Client: The target is the GIY-YIG domain of UvrABC system protein C from Borrelia garinii subsp. bavariensis.

Target sequence: TTSGCYKMLNENKKILYIGKAKNLRSRIKSYFLEKKSHKIKILMKNVKSIEVITTNSEYEALLLECNLIKTHKPDYNV

Starting minibinder: SNMVRKVEELLEELLEAVEEGNVKEAREITREIRRELRKMSIKELWKAADIIFDLMEEVENPDLFPVLARLGFYALKLIDEKEDAQ

Consultant: All the structures and binding effects discussed here come from computation, not measurement.

Client: What does p.Phe65Tyr + p.Leu76Phe do to the starting binder?

Consultant: It comes out behind in the prediction. Both positions are in binder helix 4, where Phe65 rests against the target's Thr2, Ala21, Leu24 and Val52, and Leu76 against its Ile28 and Phe32. An added hydroxyl or a bulkier side chain may fit these largely nonpolar patches poorly, but the variant has no reliable placement, so its contacts are unknown.

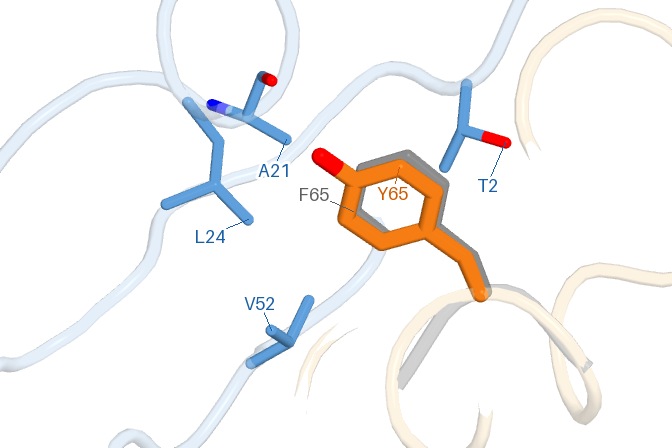
Binder p.Phe65Tyr overlaid on the earlier pose near target Thr2, Ala21, Leu24 and Val52, with the old side chain gray, the new one orange and target residues blue. Each close-up shows one of several predicted models, with close polar atoms joined by dashes; a bond that most other predictions lack is treated as absent in the text.

Client: And p.Phe65Tyr by itself?

Consultant: That is a far poorer predicted binder than the start, with no dependable pose. Only a hydroxyl is added, which suggests that the patch around target Leu24 and Val52 lacks either room or a hydrogen-bond partner for it.

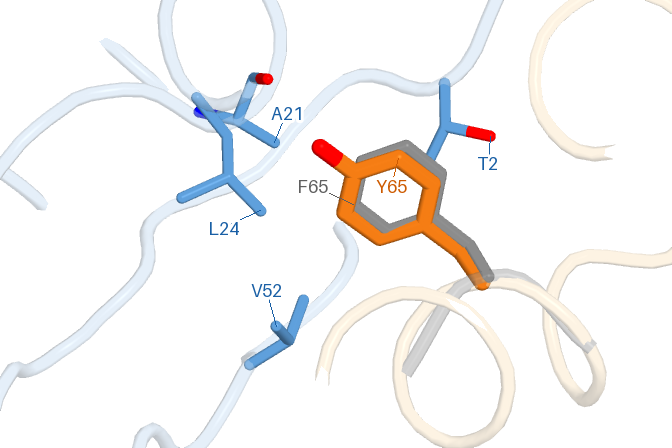
Binder p.Phe65Tyr on the earlier pose, beside target Thr2, Ala21, Leu24 and Val52.

Client: How does p.Ala69Met + p.Arg70Asp fare?

Consultant: It is inferior by the score. In binder helix 4, Ala69 only grazes target Leu24, Ile50 and Val52, and Arg70 grazes Ile50. Methionine might crowd that space, or aspartate might sit badly near a nonpolar surface; the new contacts are uncertain and neither mutation is isolated.

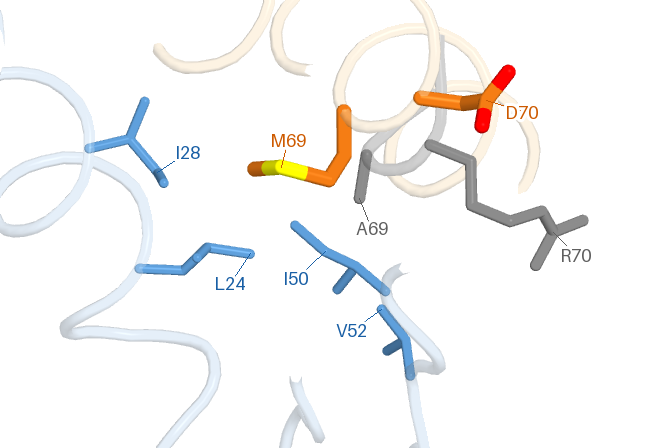
Binder p.Ala69Met + p.Arg70Asp with target Leu24, Ile28, Ile50 and Val52.

Client: What about p.Asp54Asn + p.Asp84Lys?

Consultant: The pair is expected to hurt badly. Binder Asp54, in helix 3, forms a salt bridge with target Arg25, and binder Asp84, in helix 4, with target Lys45. Neutralizing one charge and reversing the other would remove those attractions, perhaps explaining why no convincing complex emerges.

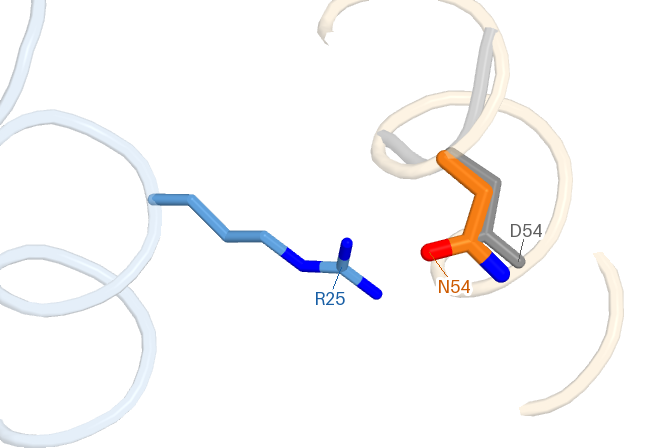
Binder p.Asp54Asn overlaid on the earlier pose beside target Arg25.

Client: What happens with p.Arg70Lys?

Consultant: It is predicted to be harmless but no real gain, so the starting sequence remains the working design. Lysine keeps the positive charge and, like arginine, just brushes target Ile50.

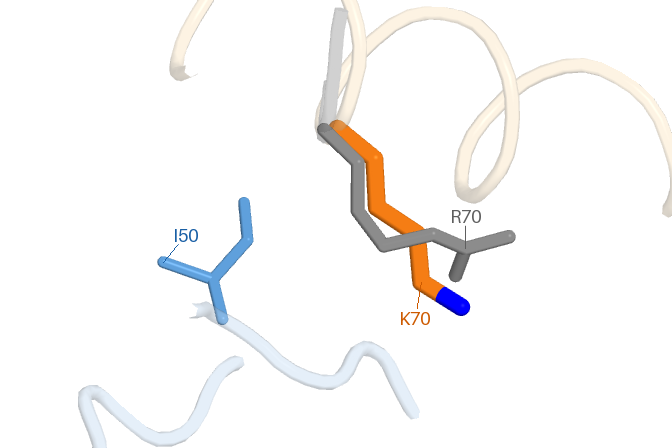
Binder p.Arg70Lys next to target Ile50.

Client: And the step to p.Phe53Tyr?

Consultant: It gives a poorer predicted binder. Phe53, in binder helix 3, lies against target Arg25, whose flat charged group and hydrocarbon stem can both suit an aromatic ring. A hydroxyl may disturb that fit, although tyrosine's position is unresolved.

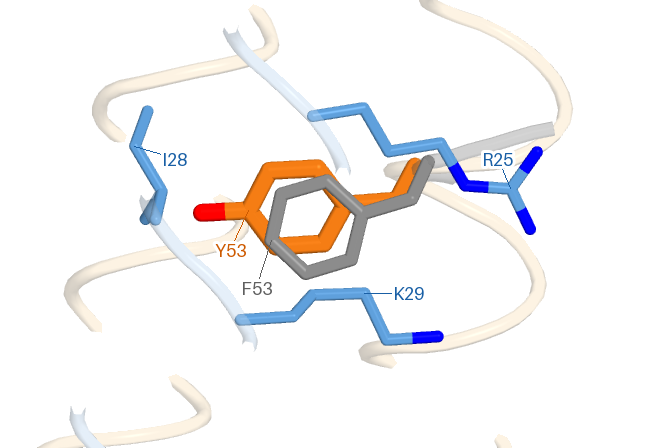
Binder p.Phe53Tyr with target Arg25, Ile28 and Lys29.

Client: How about p.Pro66Met?

Consultant: That falls far behind in the prediction. Pro66, early in binder helix 4, sits against target Val52. Its compact, rigid ring may shape the start of the helix in a way that long, flexible methionine cannot. The variant finds no trustworthy pose.

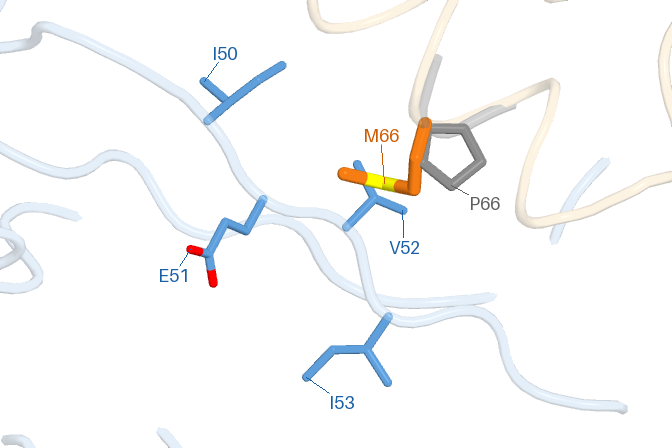
Binder p.Pro66Met on the earlier pose, near target Ile50, Glu51, Val52 and Ile53.

Client: What comes of p.Pro62Ala + p.Lys77Glu?

Consultant: It is predicted to be very harmful. Pro62, in a binder loop, touches target Thr54, while Lys77, in binder helix 4, hydrogen-bonds to the backbone of target Met44 and Val47. Glutamate cannot donate those bonds, and alanine may loosen the loop. Either could explain why the binder no longer settles clearly.

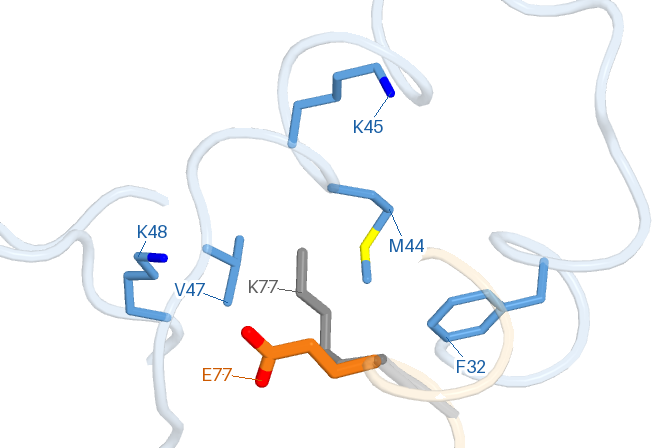
Binder p.Lys77Glu on the earlier pose, near target Met44, Lys45 and Val47.

Client: And p.Asp54Tyr + p.Lys77Ser?

Consultant: This step is far inferior by the score. Tyrosine gives up the charge that pairs with target Arg25, and serine is probably too short to reach the target backbone as lysine does. The new arrangement is unclear, as is each mutation's share of the loss.

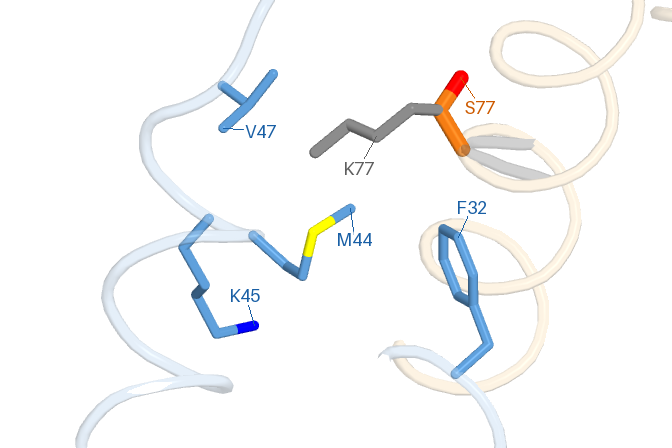
Binder p.Lys77Ser on the earlier pose, near target Phe32, Met44, Lys45 and Val47.

Client: What does p.Phe73Tyr do?

Consultant: It is expected to hurt a great deal, leaving the working design unchanged. Phe73, in binder helix 4, nestles among target Ile28, Val47, Ser49 and Ile50. Tyrosine cannot be placed reliably; burying its hydroxyl in this mostly hydrophobic site is plausibly costly.

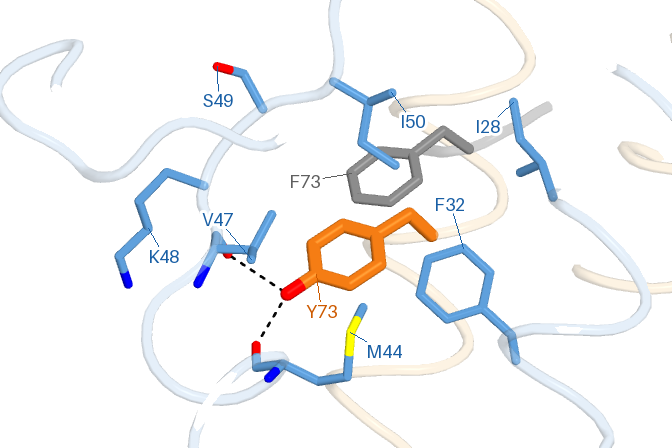
Binder p.Phe73Tyr among target Ile28, Val47, Ser49 and Ile50.

Client: What does p.Arg70Ala + p.Phe73Trp do?

Consultant: It comes out far ahead in the prediction and becomes the working design. Binder Trp73 keeps contact with target Val47 and Ile50 and now reaches Met8, Phe32 and Met44, while binder Ala70 skims target Ile50 much as arginine does. Elsewhere, binder Phe53 gains target Ile28, binder Ala69 gains target Val52, and binder Phe65 trades target Ala21 for Thr54. The larger ring probably fills the hydrophobic site more fully, though this step cannot divide the credit.

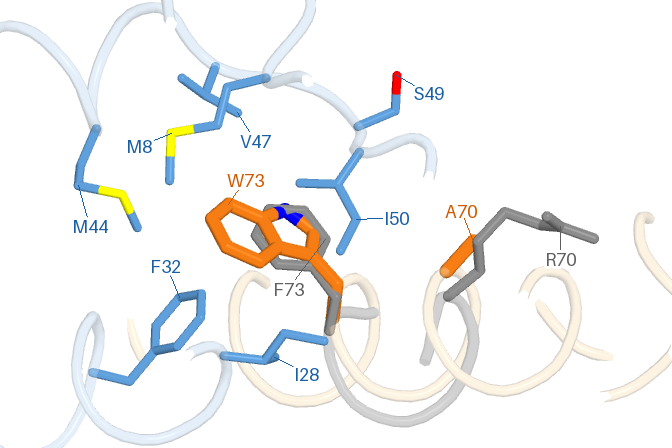
Binder p.Arg70Ala + p.Phe73Trp with target Met8, Phe32, Met44, Val47 and Ile50.

Client: From there, what about p.Phe53Leu?

Consultant: It makes a much poorer predicted binder and is not kept. Binder Phe53 now spans Arg25, Ile28 and Lys29 on a target helix, whereas the leucine variant has no clear pose. Hydrophobicity alone seems insufficient; the ring's breadth and flatness may matter.

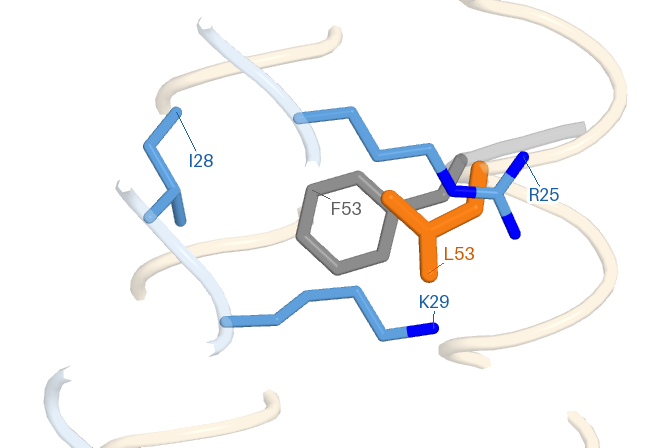
Binder p.Phe53Leu on the earlier pose, against target Arg25, Ile28 and Lys29.

Client: And p.Glu57Lys?

Consultant: It is far superior by the score and joins the working design. Glu57, in binder helix 3, leans on target Arg25 and forms a salt bridge with it. Lysine still leans there but brings like charges together, and a backbone hydrogen bond appears between binder Phe53 and target Arg25. The arginine may settle more favorably, but the contacts do not really explain so large a gain.

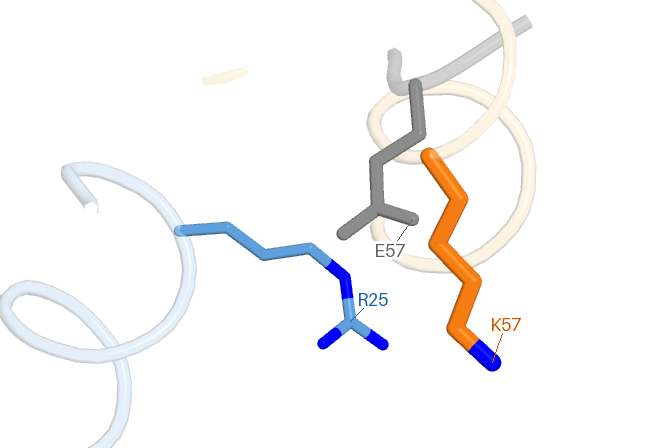
Binder p.Glu57Lys beside target Arg25.

Client: How does p.Phe65Tyr + p.Leu76Phe fare on this background?

Consultant: It is predicted to be very harmful. Here binder Phe65 meets target Thr2, Leu24, Val52 and Thr54, and binder Leu76 meets target Lys29 and Phe32. No credible pose survives, so the gains elsewhere apparently make no room for this pair.

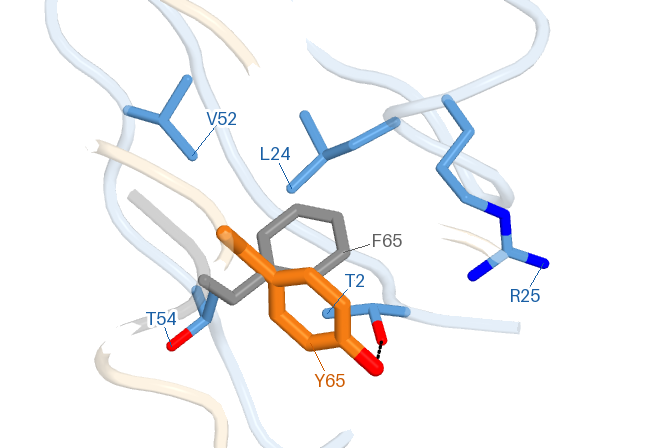
Binder p.Phe65Tyr with target Thr2, Leu24, Val52 and Thr54.

Client: What about p.Trp73Phe?

Consultant: It lands far behind in the prediction, so tryptophan stays. In the working design, Trp73 touches target Met8, Ile28, Tyr31, Phe32, Met44, Val47, Ser49 and Ile50; with phenylalanine, the placement becomes doubtful. Since binder Ala70 and Lys57 remain, this isolates the value of tryptophan, probably its reach across the site.

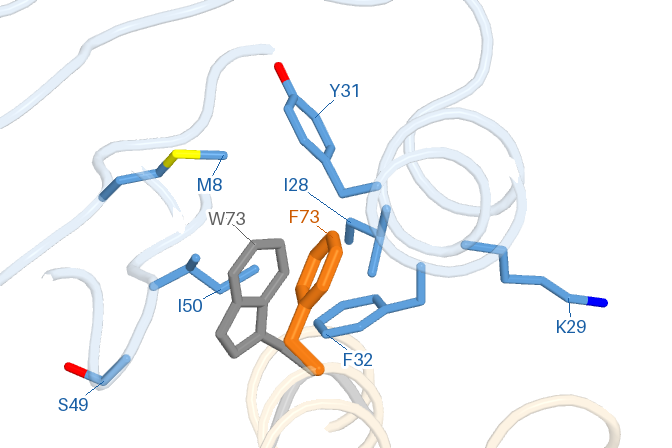
Binder p.Trp73Phe on the earlier pose, among target Met8, Ile28, Tyr31, Phe32 and Ile50.

Client: And p.Ile51Leu + p.Phe65Tyr?

Consultant: That is much inferior by the score, and its contacts are uncertain. Ile51, in binder helix 3, has no lasting contact with the target. A hydroxyl near target Leu24 and Val52 is the likelier culprit, given its earlier effect alone, though leucine could alter the binder's own packing.

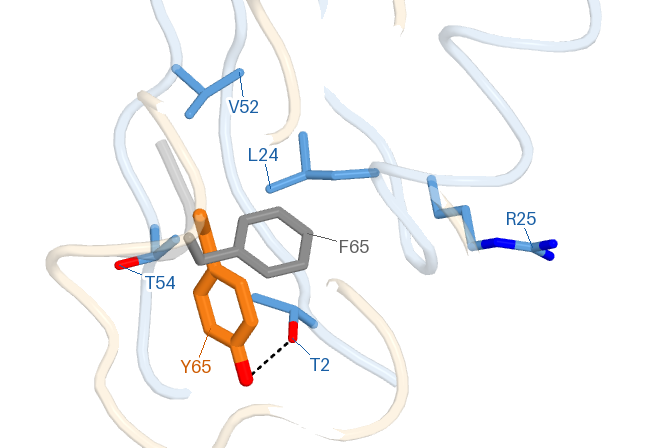
Binder p.Phe65Tyr near target Thr2, Leu24, Arg25, Val52 and Thr54.

Client: What happens with p.Phe53Leu + p.Ala70Lys?

Consultant: It is expected to hurt severely and is dropped. The binder loses its ring against target Arg25, Ile28 and Lys29, regains a long side chain near target Ile50, and cannot be positioned with confidence. Leucine could account for this, since it is very harmful alone in the prediction, while Lys70 is neutral in the starting binder.

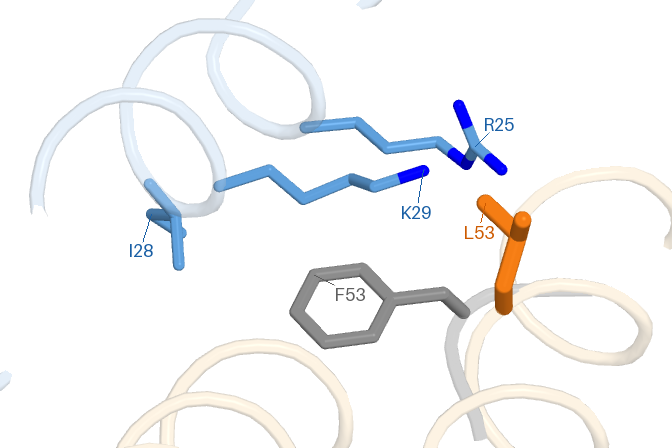
Binder p.Phe53Leu overlaid on the earlier pose by target Arg25, Ile28 and Lys29.

Client: Which design is best overall?

Consultant: The one carrying p.Glu57Lys + p.Arg70Ala + p.Phe73Trp, a far better predicted binder than the start, with a confidently modelled interface.

Its sequence: SNMVRKVEELLEELLEAVEEGNVKEAREITREIRRELRKMSIKELWKAADIIFDLMKEVENPDLFPVLAALGWYALKLIDEKEDAQ

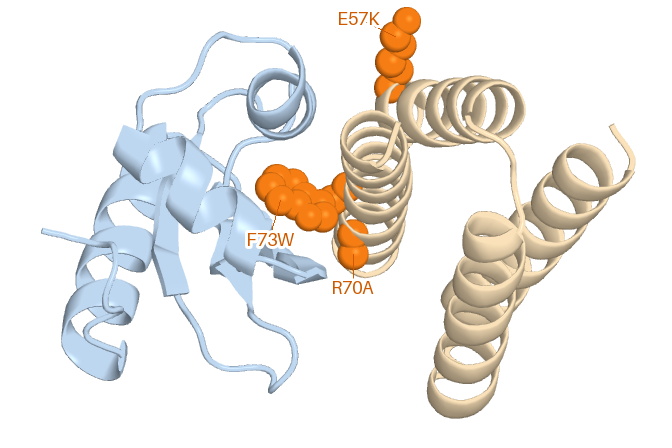
The final complex, with the target pale blue, the binder pale orange and the side chains of p.Glu57Lys + p.Arg70Ala + p.Phe73Trp as orange spheres.

Client: So what does this target want from a binder?

Consultant: The predictions favor well-shaped nonpolar packing from binder helix 4: tryptophan at 73 in the site around target Met8, Phe32 and Met44, phenylalanine at 65 against target Leu24 and Val52, and proline at 66 against target Val52 and Thr54. Binder Leu76, Lys77 and Asp80 flank target Phe32, with Lys77 also bonding to the backbone of target Met44. Keeping binder Ala69, Leu76 and Lys77 looks sensible, though that evidence comes only from paired mutations. Position 70 seems to need no long side chain.

In binder helix 3, the predictions favor phenylalanine at 53 and lysine over glutamate at 57, both against target Arg25, so a modelled salt bridge is not always worth preserving. They disfavor tyrosine at 53, 65 or 73, leucine at 53, methionine at 66, and a return to the smaller ring at 73.